Designing a nanobody against a Meiothermus Rieske protein

The chemical problem at this site was how to grip a surface built largely from loops, where small side chains and exposed backbone mingled with leucines and a few charges. A binder had to cover the nonpolar patches while finding partners for the polar groups it shielded from water. The target was a Rieske domain-containing protein from an unclassified Meiothermus, possibly just one domain of it.

Target sequence: MKRRLLLKGLLGLWAGPGAAQQPRVRVAAVSQFPEVGSYVNFSYLNRPATVIRVAKPPHITPQYLQAGPDVYLSGYLRECPHNGCEVRFHPSASTLLVCYCHGSLFRRADGRLEAGVAGEDLPGLRLELEGEDVVVVGLANPA

Starting nanobody: QVQLQESGGGLVQAGGSLRLSCAASGNTFSGYVVGWYRQAPGKEREFVAAIEPGGGTIYADSVKGRFTISRDNAKNTVYLQMNSLKPEDTAVYYCASLGYDYWGQGTQVTVSS

The two are predicted to dock like this:
């Protein structure tokens, strides 16, 4: 084994320490998101999480997965970045995720803070398709 | 430049009603979520109610059934109707919208026993 091969192997392992340590978790089949506003709640890294079908975003970012011609998915941890309180769906507020601890209101479409004291957007998830399945492959905040 | 301004606060007896208003200048509310928050002396600011552009509403449990949030997009204004007021509703009430750090100056509500 050449000495430089070990260094190249180490650089390859450094491409994403989160990717090496972050589990892949099957969330649901794409068919479980029949319309904009469909969502699936689950646990990721023992933390509350969700994947939501959203309208076509004006700008594609890594947190969006296009899972079909008009199927766009976005994923978040459901933890308020202010204090870690669980963020929830509300049946009367179809565009928001809500933290009742201090009342921060986050947009479902992109996780952005709309109002409240959080000071940050919701943490994003990286999503992939595996066949017909939506899979979380890590946090959208790689090193 | 967008500014938010609350109005309609005052002194009221327990069981009474007040209607708060939140108006925006320099831009419109019509496409934005608007939230009401309140802060009593020595306490953290707490959530009261919010309204989506499409009219969906959220209430804190402590005010559900007594407070009603509504919007009038033609007047660029959001309202908080407060009924059956209690001394524990005494606070400065703030509206917030348009993302980070967009708060009104607050309006005082004092509910006497």
């Amino acid at each position: 084994m050449k000495r430089r091969l070990l260094l190249k192997g180490l650089l390859g392992l450094w491409a994403g320490p989160g990717a090496a340590q972050q589990p892949r978790v099957r969330v649901a089949a794409v068919s479980q998101f029949p319309e904009v506003g469909s969502y699936v709640n689950f646990s990721y890294l023992n933390r509350p999480a969700t994947v939501i079908r959203v309208a076509k975003p004006p700008h594609i970012t890594p947190q969006y997965l296009q899972a079909g011609p008009d199927v766009y998915l976005s994923g978040y941890l459901r933890e308020c970045p202010h204090n870690g309180c669980e963020v929830r769906f509300h049946p009367s507020a179809s565009t928001l995720l809500v933290c009742y601890c201090h009342g921060s209101l986050f947009r479902r479409a992109d996780g952005r803070l709309e109002a409240g004291v959080a000071g940050e957007d919701l943490p994003g998830l990286r999503l992939e398709l595996e066949g017909e399945d939506v899979v979380v492959v890590g946090l959208a905040n790689p090193a | 430049q967008v500014q938010l301004q609350e109005s309609g606060g005052g002194l009221v007896q327990a069981g009474g009603s007040l209607r708060l208003s939140c108006a925006a200048s320099g831009n419109t509310f019509s496409g934005y979520v608007v939230g009401w928050y309140r802060q009593a002396p020595g306490k953290e600011r707490e959530f009261v109610a919010a309204i989506e552009p499409g009219g969906g509403t959220i209430y804190a449990d402590s005010v559900k059934g007594r407070f009603t949030i509504s919007r009038d997009n033609a007047k660029n204004t959001v309202y908080l109707q407060m009924n059956s007021l209690k001394p524990e509703d005494t606070a400065v009430y703030y509206c917030a919208s348009l993302g980070y750090d967009y708060w009104g100056q607050g309006t005082q509500v004092t509910v006497s026993s």

Every verdict on binding came from a prediction, so structures and outcomes alike were computed and none was measured. Residues were numbered sequentially along each chain, without an antibody numbering scheme.

In the starting model, the binder's Val33, in CDR1, lay against target Leu96 and Glu114. In CDR2, Glu52 hydrogen-bonded to target Ser94 and Thr95, while Ile58 rested on target His90, Ala93 and Tyr100. In CDR3, Gly99 and the binder's own Tyr100 met the target loop running from Leu113 to Asp121. The binder's framework joined in through Tyr37, Glu44, Phe47 and Trp103. Each design was made from the best one so far, the baseline, and compared with it.

1. G54S+Y100L ranked far worse than the starting nanobody. The binder's Gly54, in CDR2, had no lasting contact, but its Tyr100 had lain against target Leu113, Gly119 and Glu120 and hydrogen-bonded to Asp121. Leucine could not supply that bond, which may have mattered on this baseline. The variant could not be placed reliably, however, and the two edits could not be separated.

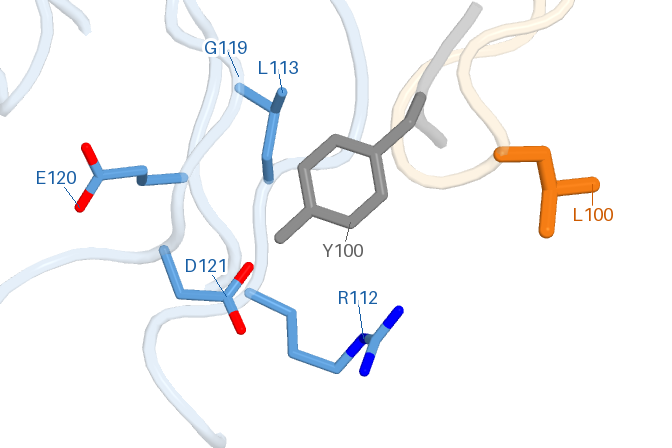
Y100L is overlaid on the earlier pose, with the old side chain in gray, the new one in orange and target residues, including Leu113, Glu120 and Asp121, in blue. These views use one predicted model apiece and draw its polar contacts as dashes; the discussion ignores those that don't recur across predictions.

2. V33A, in CDR1, was predicted to be deleterious. Valine had reached both Leu96, on a target strand, and Glu114, in a target loop. Alanine offered less hydrocarbon, and the model settled on no dependable arrangement. Perhaps the binder's loops, as they then stood, could not make up for the lost bulk.

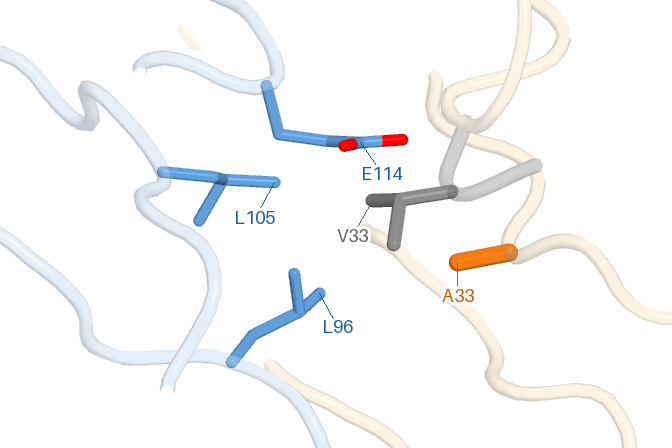
V33A is shown with target Leu96, Leu105 and Glu114.

3. With Y32K+Y100L, the design ranked worse. The binder's Tyr32, in CDR1, had only grazed target Glu114, whereas the CDR3 edit again removed the ring and hydroxyl that met target Leu113 and Asp121. The drop was smaller than in the first design, but without a trustworthy model of either complex, the contacts could not explain the difference.

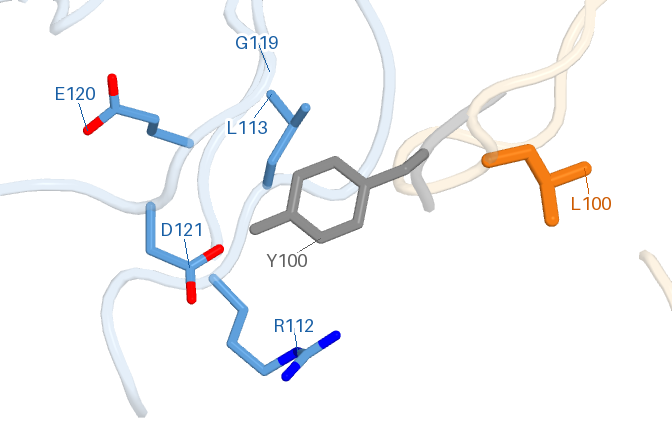
Y100L is laid onto the earlier pose beside target Leu113, Gly119, Glu120 and Asp121.

4. The CDR2 pair E52Y+T57L was predicted to be strongly deleterious. Glu52 had nestled against target Ala93, Thr95 and Leu96, hydrogen-bonding to the backbone of Ser94 and Thr95 and to the Thr95 side chain. The binder's Thr57 had merely brushed target His90 and Ser92. A bulky phenol seemed a poor substitute for a carboxylate that could accept several bonds at once, although the new contacts were uncertain and neither edit was tested alone.

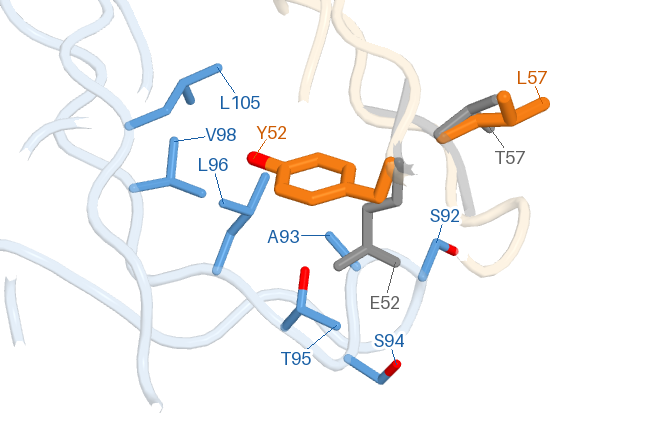
E52Y+T57L is superimposed on the earlier pose near target Ser92, Ala93, Ser94, Thr95 and Leu96.

5. S97K, in CDR3, ranked worse. The serine had made only glancing contact with target Glu114. A lysine near a glutamate could in principle have formed a salt bridge, but no convincing complex emerged. The longer chain may have lacked the room or the direction to pair with that charge.

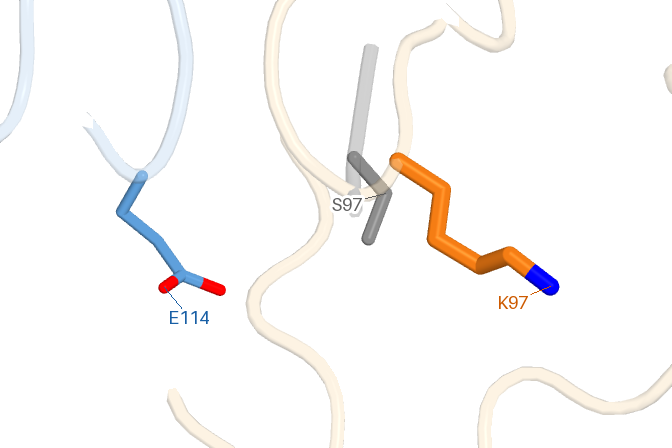
S97K appears beside target Glu114.

6. S97Y+L98Y also ranked worse than the baseline. Both original CDR3 residues had sat at the fringe of target Glu114. Two aromatic rings added plenty of potential packing surface, yet the binder's position became uncertain. They may have crowded the short loop, with the share of each unknown.

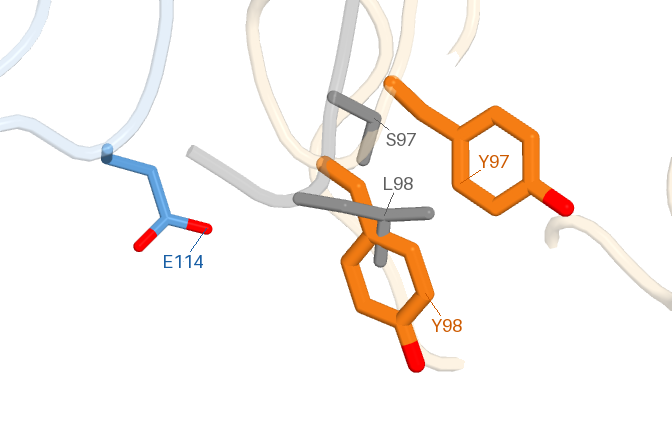
S97Y+L98Y is drawn with target Glu114.

7. For A50V+G99N, the prediction was strongly deleterious. Ala50, in CDR2, had lightly touched target Leu105, and Gly99, in CDR3, had shared a backbone-to-backbone hydrogen bond with target Glu114. That close approach may have depended on glycine's small size and flexibility, or valine may have been too large beside the target strand. No reliable structure was available to decide.

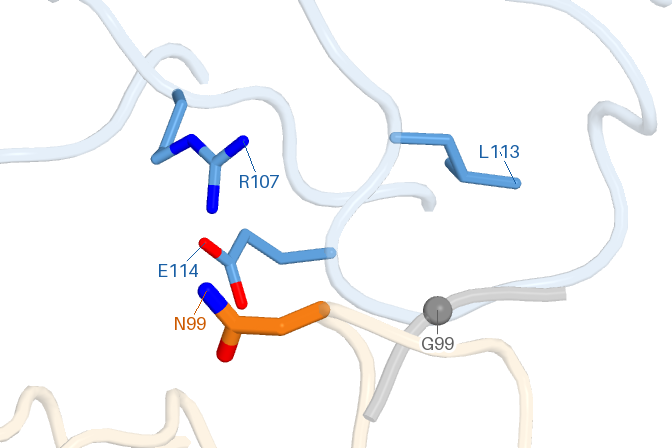
G99N is placed on the earlier pose among target Arg107, Leu113 and Glu114.

8. G99P+Y100G ranked far worse. Proline restricted the CDR3 backbone and removed its amide hydrogen just where Gly99 had bonded to target Glu114. Next door, glycine deleted the side chain that had covered target Leu113, Gly119 and Glu120. Either change could have unsettled the loop, and the model found no clear way to dock it.

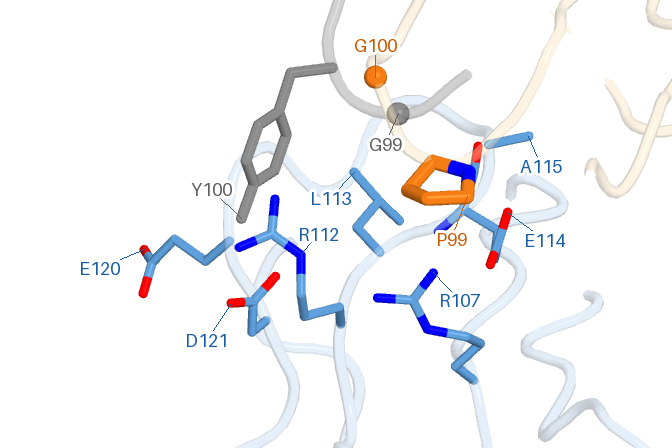
G99P+Y100G is overlaid on the earlier pose with target Leu113, Glu114, Glu120 and Asp121.

9. The single edit Y100F was predicted to be strongly deleterious. Phenylalanine kept the CDR3 ring and lacked only the hydroxyl, yet the complex was no longer well defined. This suggested that the hydrogen bond to target Asp121 mattered on the starting baseline, where a ring alone did not suffice.

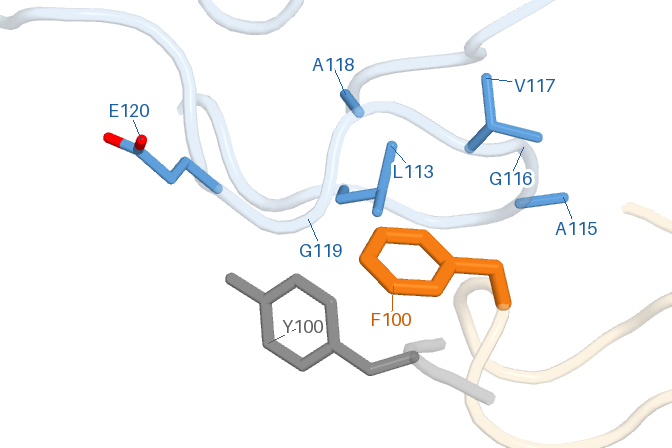
Y100F is set on the earlier pose beside target Leu113, Gly119 and Glu120.

10. G56Q, in CDR2, ranked far worse, leaving the starting nanobody as the baseline. Gly56 had scarcely met target Ser92, so lost contact was an unlikely explanation for so large a fall. The variant had no dependable placement. Possibly the turn needed backbone angles that glycine allowed, or had no space for a side chain.

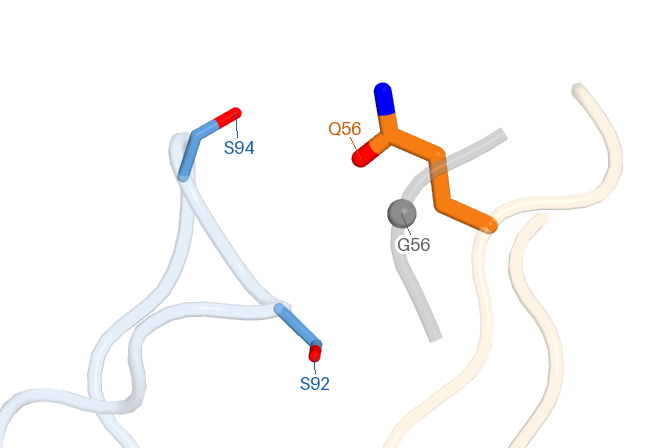
G56Q is shown near target Ser92 and Ser94.

11. G31T+Y32K, in CDR1, ranked better and became the baseline. Binder position 31 made no persistent contact before or after, and Lys32 gave up the faint touch that Tyr32 had made with target Glu114. Direct contacts therefore did not explain the gain. A change in loop shape or a longer-range attraction to the glutamate was possible, but neither edit could take the credit alone.

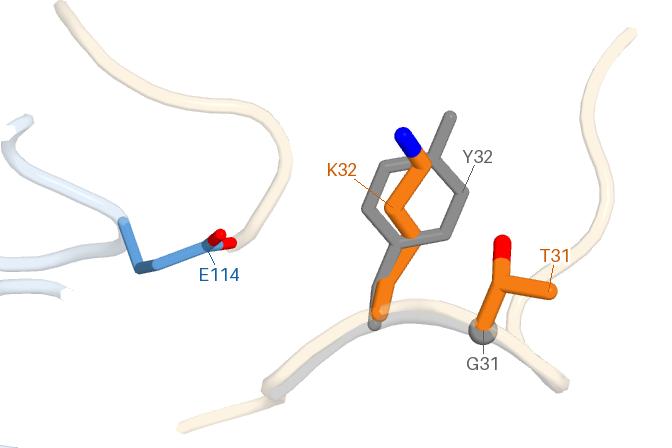
G31T+Y32K appears with target Glu114.

12. Against that baseline, V33I+Y100L ranked far worse. The binder's Val33 had still lain against target Leu96 and Glu114, and its Tyr100 had hydrogen-bonded to both the side chain and the backbone of target Asp121. Isoleucine may have overfilled the first site, while leucine lacked the hydroxyl used at the second. The variant's own contacts could not be established.

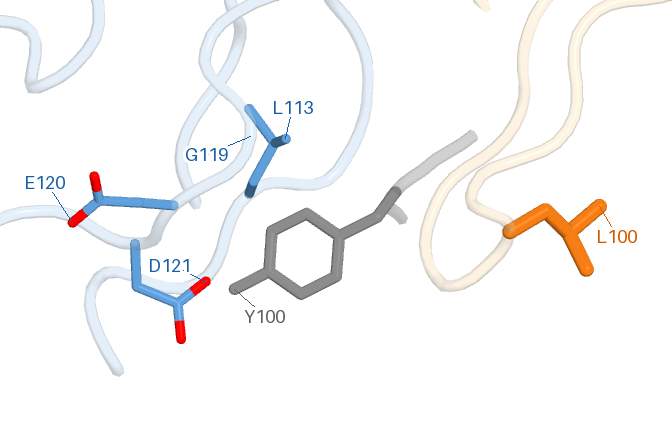
Y100L is superimposed on the earlier pose with target Leu113, Gly119, Glu120 and Asp121.

13. G56S+T57H was predicted to be strongly deleterious. In this baseline, the binder's Thr57 formed a backbone-to-backbone hydrogen bond with target Ser92, which Gly56 just brushed. Histidine could in principle have kept such a bond, but no credible pose remained. A second setback on replacing Gly56 fitted a need for glycine in this CDR2 turn, though histidine may have contributed.

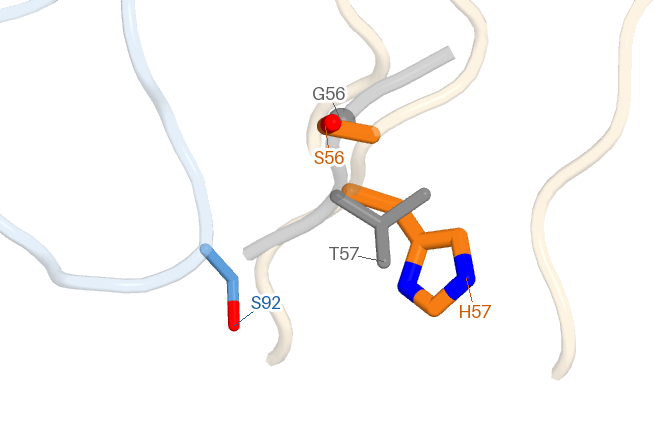
G56S+T57H is drawn beside target Ser92.

14. F29L+D101G was predicted to be beneficial, and both edits were carried forward. Neither binder position, 29 in CDR1 or 101 in CDR3, held a steady contact before or after, so the benefit was presumably indirect. Leucine may have altered how CDR1 sat on the nanobody core, and glycine removed a negative charge from a loop facing an acidic stretch of the target. Their effects were not separated.

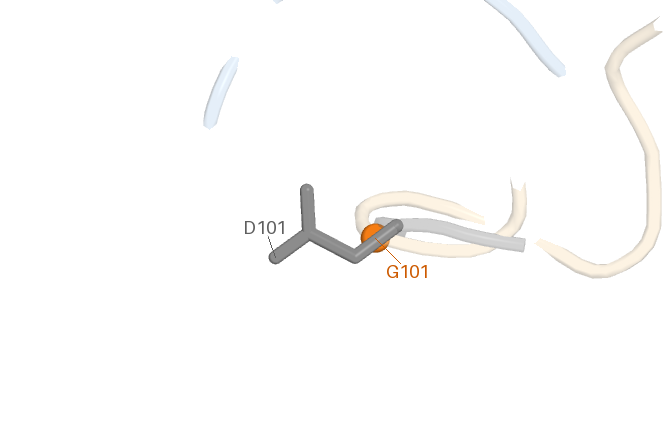
D101G is shown with no target residue close enough to be drawn.

15. Y100L, now on its own, was predicted to be neutral, and the baseline kept its tyrosine. Leucine preserved the packing against target Leu113 and Gly119 but lost that against Glu120. In this baseline the binder's Tyr100 already lacked its hydrogen bonds to target Asp121. That may be why a purely nonpolar side chain could now serve about as well.

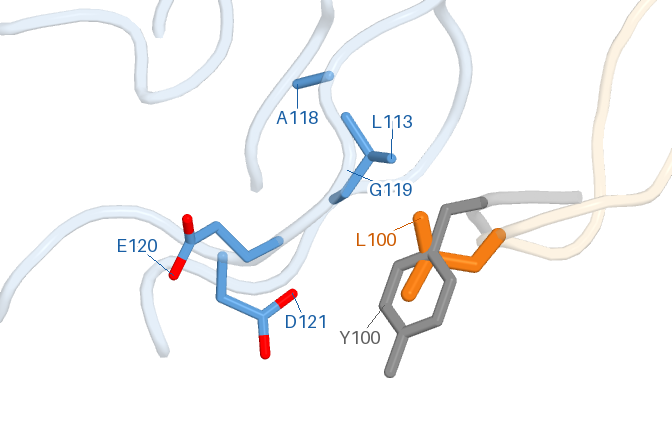
Y100L appears among target Leu113, Ala118, Gly119, Glu120 and Asp121.

16. Y59R+L98I ranked worse. Binder position 59, in CDR2, had no stable contact as either tyrosine or arginine. In CDR3, Leu98 had by now acquired a backbone-to-backbone hydrogen bond with target Glu114, and isoleucine retained it. The contacts thus left the decline unexplained, although branching nearer the backbone or the added charge could have carried a cost.

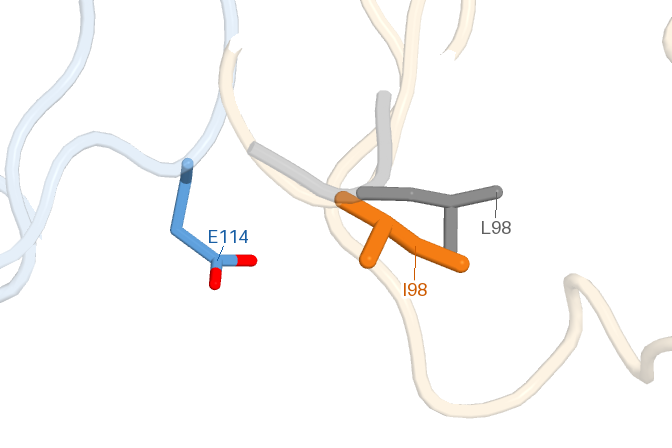
L98I is shown next to target Glu114.

17. V33A, tried again in the edited nanobody, ranked better and was kept. Alanine maintained the packing against target Leu96 and Glu114 and added a hydrogen bond from its own backbone to Glu114. The binder's Lys32 now leaned on that glutamate too, though it also came near the like charge of target Arg107. Target Leu105 gained contact with binder Ala50 and lost it with Phe47. The smaller side chain apparently let CDR1 settle closer. Since the same edit had been deleterious in the second design, its value depended on the edits adopted in between.

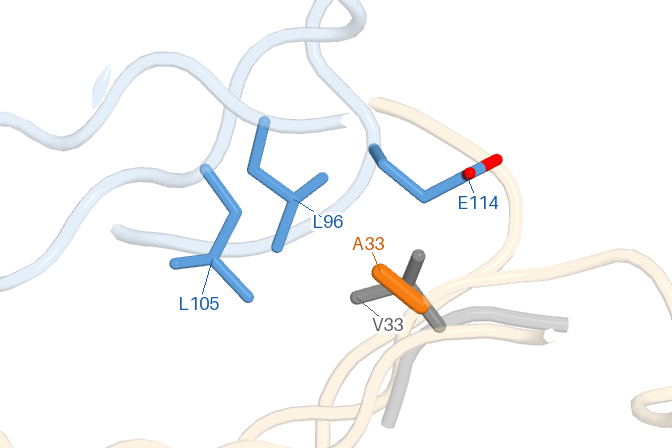
V33A is drawn among target Leu96, Leu105 and Glu114.

18. K32I+A33I was predicted to be strongly deleterious and was not kept. Replacing the binder's Lys32 removed a possible repulsion from target Arg107, but also any attraction to Glu114. Isoleucine at position 33 added bulk where alanine had fitted against target Leu96 and bonded to Glu114. No secure pose resulted. Crowding was a plausible cause, though isoleucine was never tested there alone.

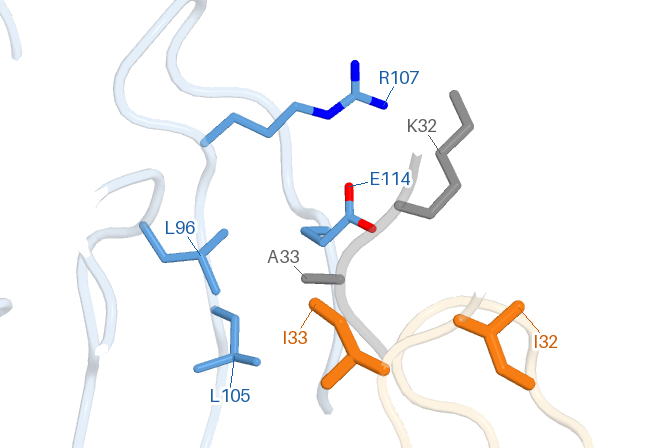
K32I+A33I appears with target Leu96, Leu105, Arg107 and Glu114.

The best design overall was the seventeenth, which carried F29L+G31T+Y32K+V33A+D101G. It ranked far better than the starting nanobody, and its interface was predicted with confidence.

Final sequence: QVQLQESGGGLVQAGGSLRLSCAASGNTLSTKAVGWYRQAPGKEREFVAAIEPGGGTIYADSVKGRFTISRDNAKNTVYLQMNSLKPEDTAVYYCASLGYGYWGQGTQVTVSS

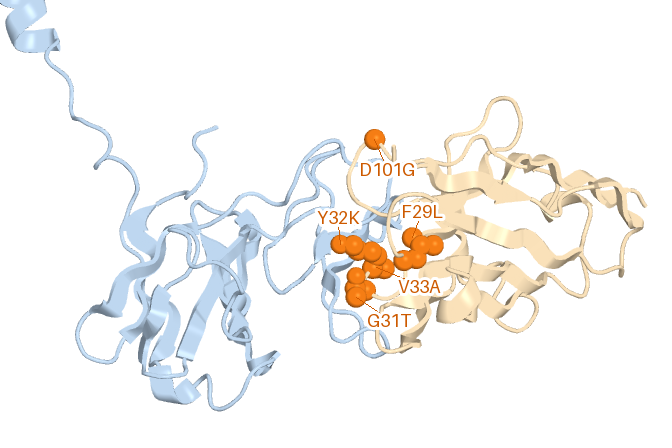
The whole final complex is shown with the target in pale blue, the binder in pale orange and the side chains that differ from the start as orange spheres.

So what did this target want from a binder? The predictions favored a close backbone approach to target Glu114, which hydrogen-bonded to the main chain of binder Ala33, Leu98 and Gly99 and lay against Lys32. That arrangement went with glycine at 99 and, once the surrounding loops had been edited, alanine at 33. Binder position 100 needed a sizeable side chain over target Leu113 and Gly119. Tyrosine was favored while it bonded to target Asp121, and leucine did about as well once that bond was absent.

In CDR2, the favored design kept the Glu52 carboxylate against target Ser94 and Thr95, nonpolar Ile58 against target His90 and Ala93, small Ala50 against target Leu105, and glycine at 56. Elsewhere, binder Tyr37 and Phe47 met target Gly103, binder Glu44 bonded to target His102, binder Ala96 touched target Ala115, and binder Trp103 covered target Gly116 and Val117. Those five positions and Ile58 were never edited, so their preferences remained untested.

The predictions generally disfavored designs that added bulk at binder positions 33, 56, 97 or 99, or that replaced Glu52, although much of that evidence came from paired edits. They favored compact side chains where the backbones met, together with CDR1 and CDR3 edits just outside the contact surface, after which a previously rejected edit could be worth another try.